Interviewer: The target is a bacterial response regulator receiver sensor signal transduction histidine kinase: MEKMNSEKIRVLLVDDEEGFRSAIARRLGKRGIFPMQAGSGEECLEILGVEPVDVVVLDVKMPGIGGIETLKIIRTSHANVQVILLTGNVAVSDGVEGIKSGAFDYLTKPVEIDHLHTKIMQAFDIRKLQQEQEKEREYRAKLEKKWLKQSALWPLEPCPPVLHMK

The starting nanobody, numbered sequentially along its chain, is: EVQLVESGGGLVQAGGSLGLSCSASGLTSRLVAMGWYRQAPGKQREFVARIYLLGAATYADTVKGRFTISRDNAKNTVYLQMNSLKPEDTAVYYCSSKDAYSEKYWGQGTLVTVSS

Folding the sequences together gives this model.
């Protein structure tokens, strides 16, 4: 078993077929990835509202809001989360719609687990880069605020006139 | 270990109301879904209602408009308000829950008897 660095990839696996979802989760577990699970797009969005997630693996065809609408909501409300779509058919239109809507990539079922694992790792690399860019922006903003405070206060007050009172 | 404890069951007249509650303890992760199932004598356990962390709720068709599910996330407690009760609602009501890793938990059940 390979010892990984201190960061763990937080994956949410979304598919309405419990048997398929459980099998994928078990196979990813053998590779050190222990995904959270949702049975619907609605449940996916509930989990995203309360748990940190790096990568969502999202089935396109599900009852309810479905995978494409779920993806659009994720991209609007959780923009740093990377999404990999799974499709149960070879229709290019579903994959193309997904990419146009901001998915990192898509895979067709049946899913080859080493291919999925590779895509998860690639999506995580993008997530990490976004985190580094955000930290840099925050640091620069903090330094700019410090400089503006120092400039605005330096030195503005002559000897205070309150000393005349005596 | 995670434990679910139901309360609030009892005997009520048809047309009456009853509130159930269920508290979770021993948690190692958040409960994404909490809900209620019921089992009448000689019948299969059936879904009643489910509520998610952010408040989305679903109901069985047989209870829509009469039952209301709610939850208190700070207390890890789910409530089922049952109004306009019918003799057909007589059952053992089981609290259920699921965490973010799809681990499922069940309570011991509380009996609700609706007299005609």
């Amino acid at each position: 078993m390979e010892k990984m660095n201190s960061e763990k990839i937080r994956v949410l696996l979304v598919d309405d077929e419990e048997g398929f979802r459980s099998a994928i989760a078990r196979r990813l577990g053998k590779r050190g990835i222990f995904p959270m699970q949702a049975g619907s797009g609605e449940e996916c969005l509930e989990i995203l509202g309360v748990e940190p997630v790096d990568v969502v693996v999202l089935d396109v065809k599900m009852p309810g809001i479905g995978g494409i609408e779920t993806l659009k909501i994720i991209r609007t409300s959780h923009a740093n989360v990377q999404v990999i779509l799974l499709t149960g058919n070879v229709a290019v239109s579903d994959g193309v719609e997904g990419i146009k809507s901001g998915a990192f990539d898509y895979l067709t079922k049946p899913v080859e687990i080493d291919h999925l694992h590779t895509k998860i790792m690639q999506a995580f690399d993008i997530r990490k880069l976004q985190q580094e860019q955000e930290k840099e922006r925050e640091y620069r903003a903090k330094l700019e605020k410090k400089w503006l405070k120092q400039s605005a206060l330096w030195p503005l007050e002559p000897c205070p006139p309150v000393l005349h009172m005596k | 270990e995670v434990q679910l404890v139901e309360s609030g069951g009892g005997l009520v007249q048809a047309g009456g109301s009853l509130g159930l509650s269920c508290s979770a303890s021993g948690l190692t992760s958040r409960l994404v879904a909490m809900g209620w199932y019921r089992q009448a004598p000689g019948k299969q356990r059936e879904f009643v209602a489910r509520i998610y962390l952010l408040g989305a709720a679903t109901y069985a068709d047989t209870v829509k408009g009469r039952f209301t599910i709610s939850r208190d996330n700070a207390k890890n407690t789910v409530y089922l308000q049952m109004n306009s009760l019918k003799p057909e609602d007589t059952a053992v009501y089981y609290c259920s829950s699921k965490d973010a890793y799809s681990e499922k938990y069940w309570g011991q059940g509380t009996l609700v008897t609706v007299s005609s």

Every structure and every effect on binding here is a computational prediction, not a measurement.

In the first trial, is R30D+Y52M worse at binding than the starting design?

Designer: Yes, it is predicted to be worse. The binder's Arg30 in CDR1 reverses its charge, and its Tyr52 in CDR2 loses an aromatic ring. Neither design is placed reliably on the target, so contacts cannot explain the difference. The starting sequence remains the working design.

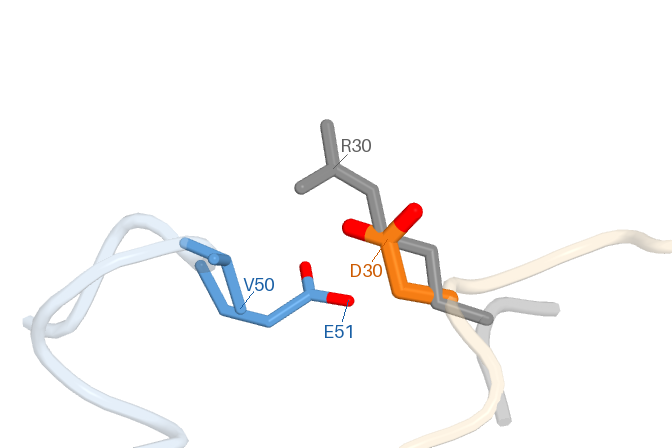
R30D is shown with target Val50 and Glu51, the old side chain in gray, the new one in orange and target residues in blue. In every panel, a dashed line is a polar contact in that particular model; the text counts only contacts that most of the models share.

Interviewer: True or false: A56L changes binding very little.

Designer: False; predicted binding improves greatly. The binder now has a defined position, with Leu56 in CDR2 resting against Glu42, Glu43 and Glu46 on a target helix and its backbone hydrogen bonding to Glu46. Leucine probably reaches the carbon stems of these glutamates better than alanine can. A56L enters the working design.

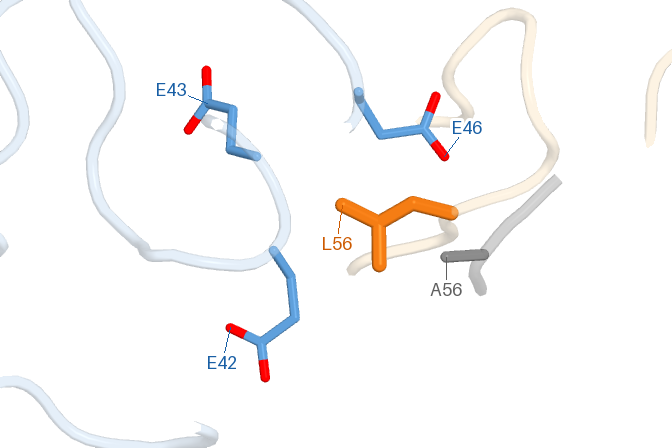
A56L is shown with target Glu42, Glu43 and Glu46.

Interviewer: Would R30T+G55S be preferred over the working design?

Designer: No, the working design is expected to bind far better. The binder's Arg30 only grazes target Glu2 and Glu51, and its Gly55 in CDR2 brushes target Glu46, yet the variant has no dependable placement. Losing a positive charge or glycine's backbone freedom could be responsible. Neither mutation is kept.

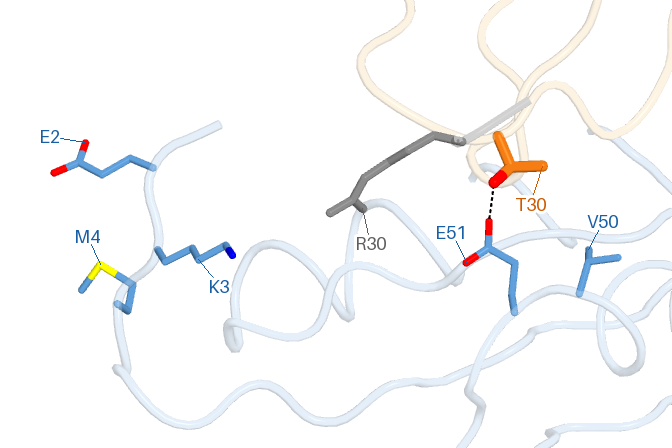
R30T is shown with target Glu2, Lys3, Met4, Val50 and Glu51.

Interviewer: Is Y52P+L54E+L56A predicted to strengthen or weaken binding?

Designer: To weaken it sharply, so it is dropped. In the working design's CDR2, Tyr52 hydrogen bonds to target Glu43, Leu54 covers target Glu46, Gly49 and Val50, and Leu56 lies on the glutamate patch. The variant cannot be placed with confidence. It undoes the helpful leucine, constrains the backbone and brings an acid toward an acidic helix, any of which could hurt.

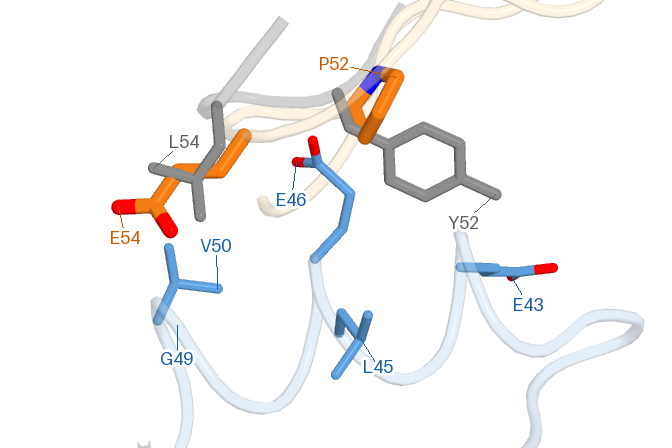
L54E and Y52P are laid onto the earlier design's pose, with target Glu43, Leu45, Glu46, Gly49 and Val50.

Interviewer: Is V32I+A57I worse at binding than the working design?

Designer: No, it is predicted to be better, and both mutations carry forward. In CDR1, Val32 contacts target Val50 and Glu51, whereas Ile32 contacts Ile47 and Val50, a plausibly better hydrophobic match. Binder position 57 in CDR2 makes no lasting contact either way. This trial alone cannot assign the credit.

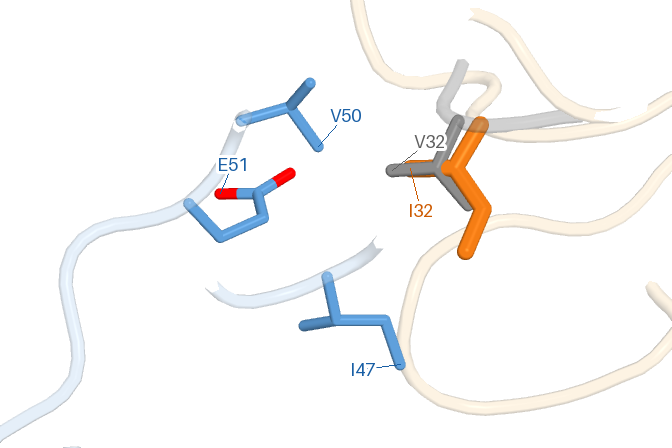
V32I is shown with target Ile47, Val50 and Glu51.

Interviewer: True or false: L53I makes little difference to binding.

Designer: True, according to the prediction. Both leucine and isoleucine at this CDR2 position only skim target Glu46 and Val50, so moving the side chain's branch seems to matter little. The binder keeps Leu53.

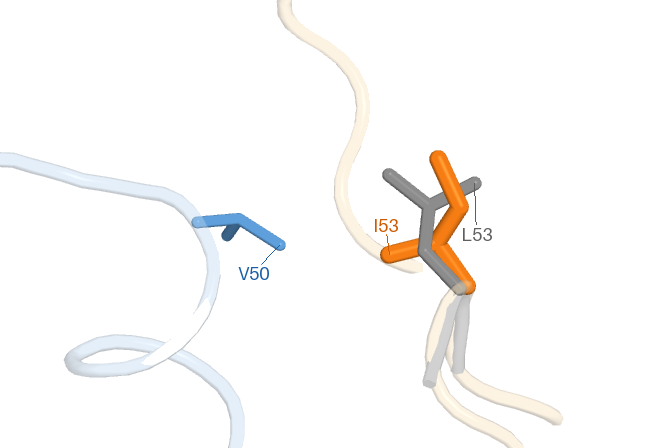
L53I is shown with target Val50.

Interviewer: Would T28I be preferred for engaging the target?

Designer: No; neither version is predicted to bind better. This CDR1 position has no persistent target contact as threonine or isoleucine, so the added hydrophobic surface apparently finds no partner. Thr28 stays.

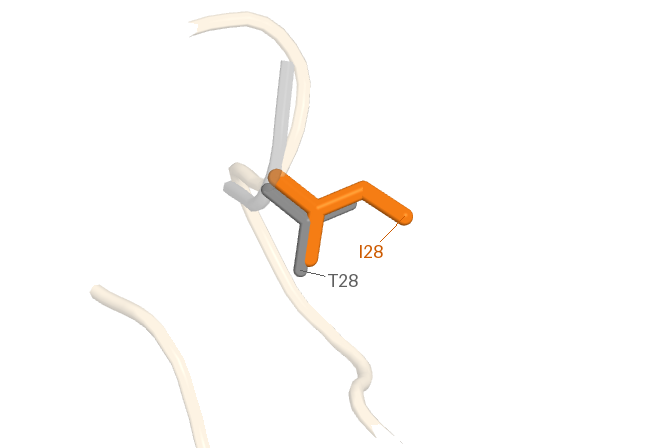
T28I is shown, with no target residue close enough to draw.

Interviewer: Does R30H+I32V+K98Y strengthen or weaken predicted binding?

Designer: It weakens it greatly, and the modelled placement becomes uncertain. Beforehand, the binder's Arg30 forms a salt bridge with target Glu51, and Lys98 in CDR3 forms one with target Glu43. Removing those positive charges is a likely cause, although the binder's Ile32 is also shortened where it meets target Ile47 and Val50. The set is discarded.

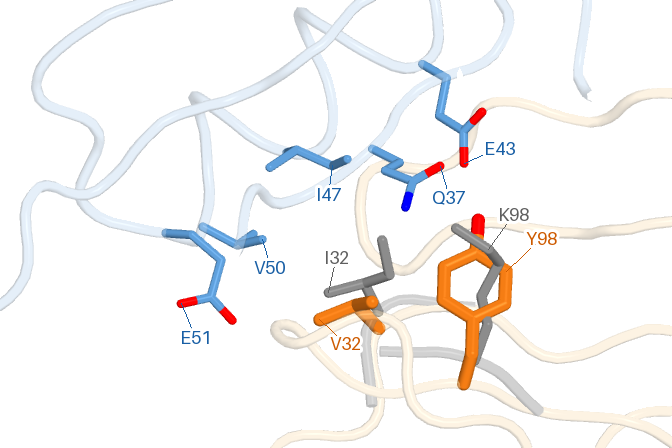
K98Y and I32V are laid onto the earlier design's pose, with target Gln37, Glu43, Ile47, Val50 and Glu51.

Interviewer: Is L54A worse at binding than the working design?

Designer: Yes, far worse in the prediction. Ala54 retains the backbone hydrogen bond to target Glu46 but loses leucine's packing against Glu46, Gly49 and Val50. As a lone mutation, it is good evidence that covering this stretch of helix matters. The binder keeps Leu54.

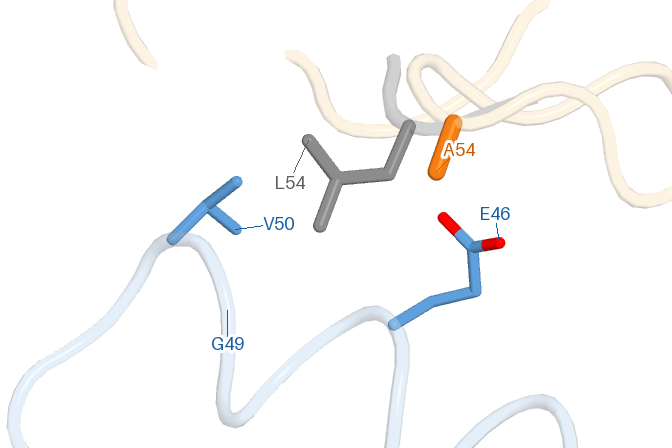
L54A is shown with target Glu46, Gly49 and Val50.

Interviewer: True or false: I32V alone changes binding very little.

Designer: True; computed binding is comparable, and Ile32 stays. Valine still meets target Val50 while giving up Ile47, so that contact looks dispensable. This hints that A57I contributes to the earlier gain, though contacts do not show how.

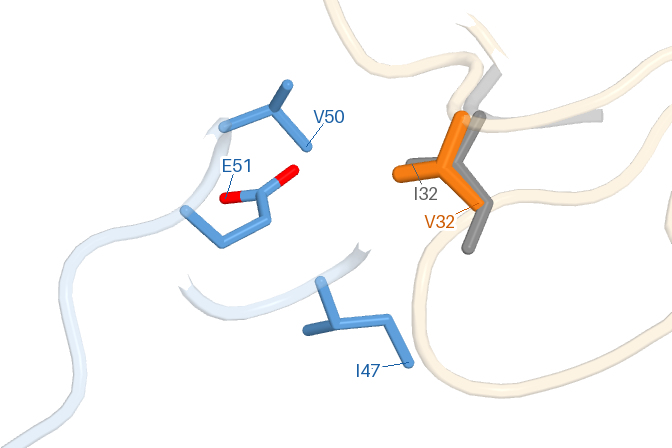
I32V is shown with target Ile47, Val50 and Glu51.

Interviewer: Would L54K+A100L+Y101M be preferred over the working design?

Designer: No, the working design is predicted to bind much better and is retained. Besides replacing the binder's Leu54 on the helix, this alters CDR3. There Ala100 sits against target Met36 and Ile47 and pairs its backbone with that of Gln37, while Tyr101 lies on target Pro35 and Met36. The variant has no reliable binding position. Poorer packing or crowding could explain it, but no mutation is isolated.

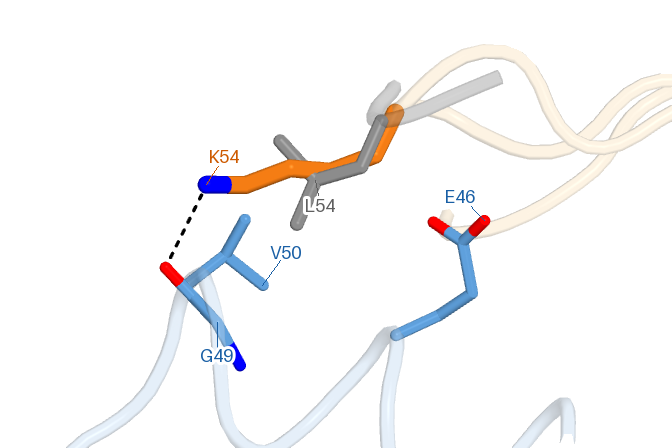
L54K is shown with target Glu46, Gly49 and Val50.

Interviewer: Is A33S+L53I expected to strengthen or weaken binding?

Designer: Neither; predicted binding stays about the same. Position 33 in CDR1 has no stable target contact before or after. The binder's Ile53 settles onto target Val50 and its Ser102 onto target Gln37, while its Tyr52 loses the hydrogen bond to target Glu43. These shifts may offset each other, and the pair is not adopted.

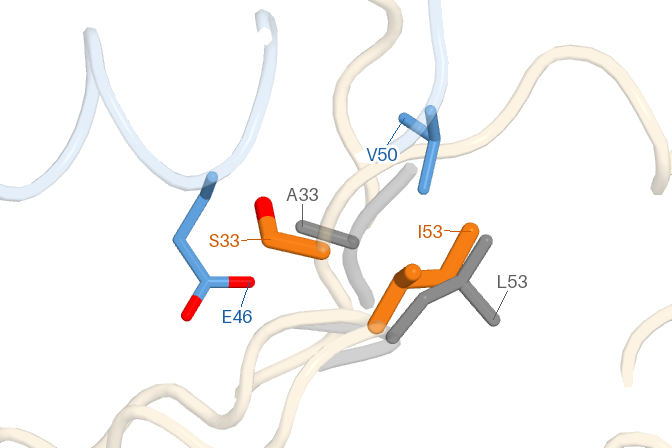
L53I and A33S are shown with target Glu46 and Val50.

Interviewer: Is Y52R+Y101F worse at binding?

Designer: Yes, it is predicted to be far worse, so both tyrosines stay. Arg52 forms salt bridges with target Glu43 and Glu46, which Tyr52 lies against, and Phe101 preserves the packing on target Pro35 and Met36. Despite added contacts from the binder's Arg30 and Ser102, its Leu54 loses target Gly49 and Val50, and its Leu56 loses target Glu42. Arginine may gain its charge pairs at the expense of CDR2's fit, though Y101F could contribute.

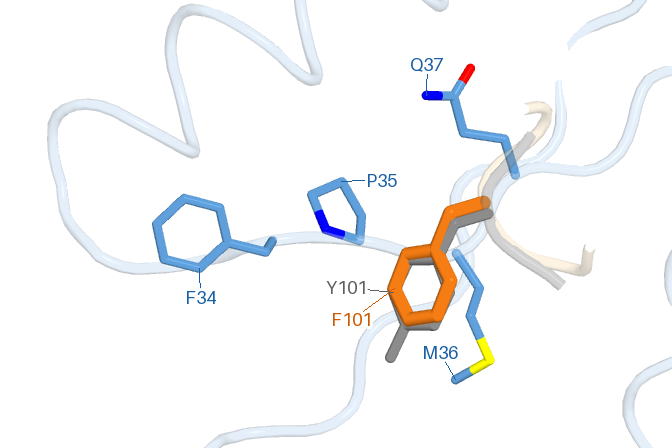
Y101F is shown with target Phe34, Pro35, Met36 and Gln37.

Interviewer: True or false: R30L+L54F leaves binding much as it is.

Designer: False; modelled binding deteriorates greatly. Binder position 30 trades its salt bridge with target Glu51 for packing against Val50. Phe54 keeps leucine's contacts with target Glu46, Gly49 and Val50. The lost salt bridge is the more visible suspect, but the ring may also fit less well. Neither mutation carries forward.

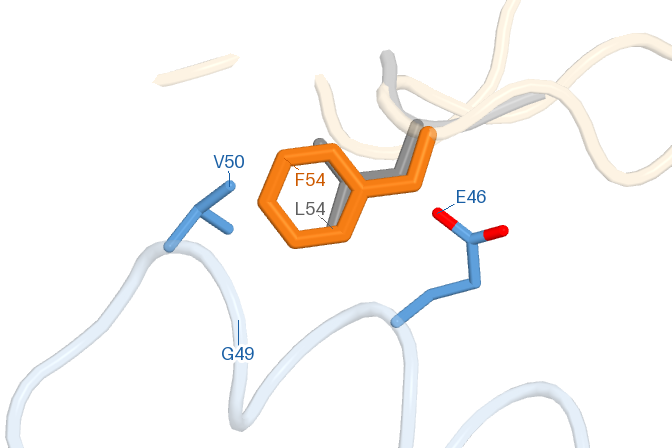
L54F is shown with target Glu46, Gly49 and Val50.

Interviewer: Would L53I+T58K+E103R be preferred for engaging the target?

Designer: Yes, it is predicted to bind better and becomes the working design. Ile53 rests on target Val50, which Leu53 only skims. The binder's Arg30 also packs against Val50 and hydrogen bonds to its backbone, and binder Ser102 meets target Gln37. Tyr52's hydrogen bond to target Glu43 and Ala100's contact with target Ile47 disappear. Positions 58 in CDR2 and 103 in CDR3 make no sustained contact before or after. Since L53I alone is neutral, their added positive charge may help by attracting this acidic surface from a distance.

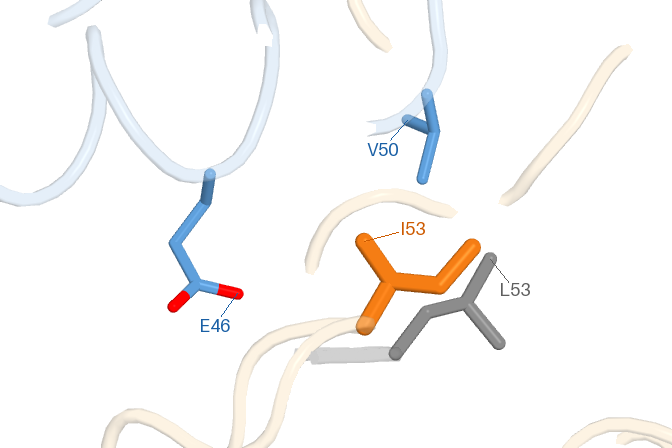
L53I is shown with target Glu46 and Val50.

Interviewer: Is A33S alone predicted to strengthen or weaken binding?

Designer: Neither; the prediction is about level. Like alanine, serine here holds no contact with the target, so its hydroxyl appears to add nothing. The binder keeps Ala33.

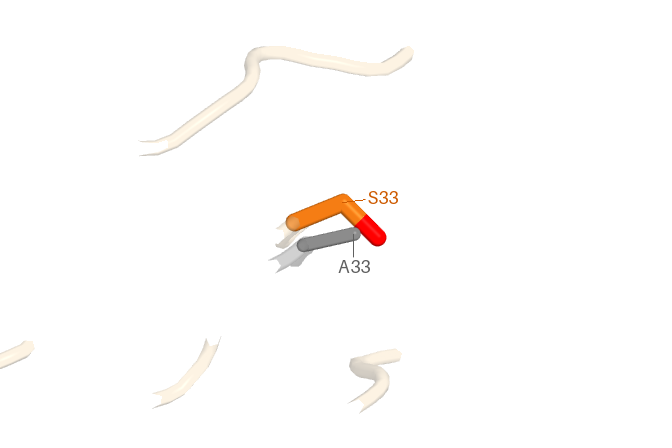
A33S is shown, with no target residue near enough to draw.

Interviewer: Is A100W worse at binding than the working design?

Designer: Yes, predicted binding is much worse. Trp100 keeps alanine's contact with target Met36 and the backbone hydrogen bond with Gln37, and also reaches Glu51. Meanwhile the binder's Arg30 loses its salt bridge to Glu51 and its hold on target Val50. The bulky ring probably displaces the arginine, so Ala100 stays.

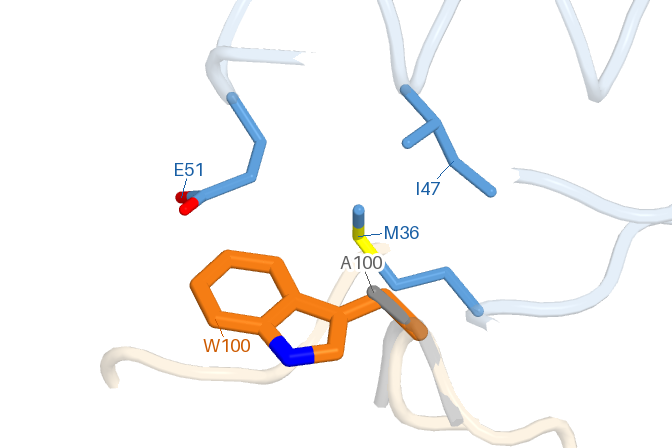
A100W is shown with target Met36, Ile47 and Glu51.

Interviewer: True or false: I57T changes binding very little.

Designer: True, as computed. Neither side chain engages the target steadily. Both branch close to the backbone and might support CDR2 similarly, but that is conjecture. The binder keeps Ile57.

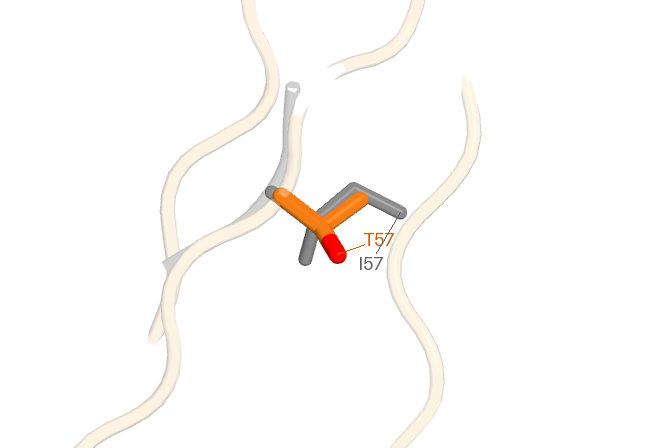
I57T is shown, with no target residue close enough to draw.

Interviewer: Which design is best overall?

Designer: The one carrying V32I+L53I+A56L+A57I+T58K+E103R, which has a confidently modelled interface and is predicted to bind far better than the start. Its sequence is: EVQLVESGGGLVQAGGSLGLSCSASGLTSRLIAMGWYRQAPGKQREFVARIYILGLIKYADTVKGRFTISRDNAKNTVYLQMNSLKPEDTAVYYCSSKDAYSRKYWGQGTLVTVSS

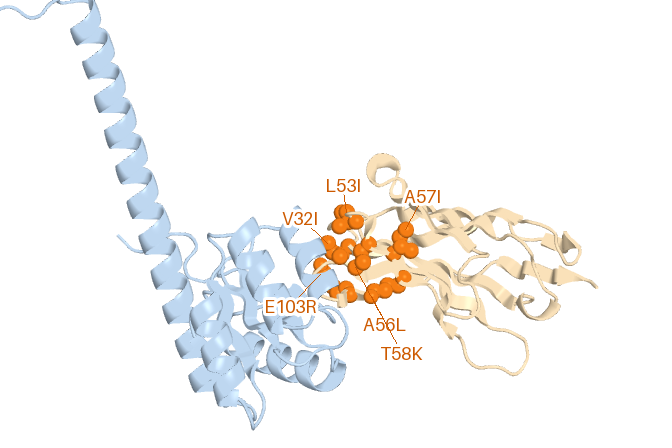
The whole final complex shows the target in pale blue, the binder in pale orange and side chains that differ from the start as orange spheres.

Interviewer: What does this target want from a binder?

Designer: The predictions favor hydrophobic CDR2 side chains along the target helix from Glu42 to Val50. Leucines at binder positions 54 and 56 have the clearest support, with Tyr52, Ile53 and CDR1's Ile32 packing alongside. Valine serves about as well at 32, as does leucine at 53.

Around that patch they favor positive charge: the binder's Arg30, Lys98 and Lys104 pair with target Glu51, Glu43 and Glu18, respectively. In CDR3 they favor a small Ala100, whose backbone bonds to the target strand at Gln37, with Tyr101 and Ser102 covering target Pro35 through Gln37.

They disfavor trimming binder position 54 or 56 to alanine and adding bulk at 100, and every variant replacing Arg30 fares worse, though always alongside other mutations. Even a new salt bridge appears a poor trade when it comes with the loss of leucine packing on the helix.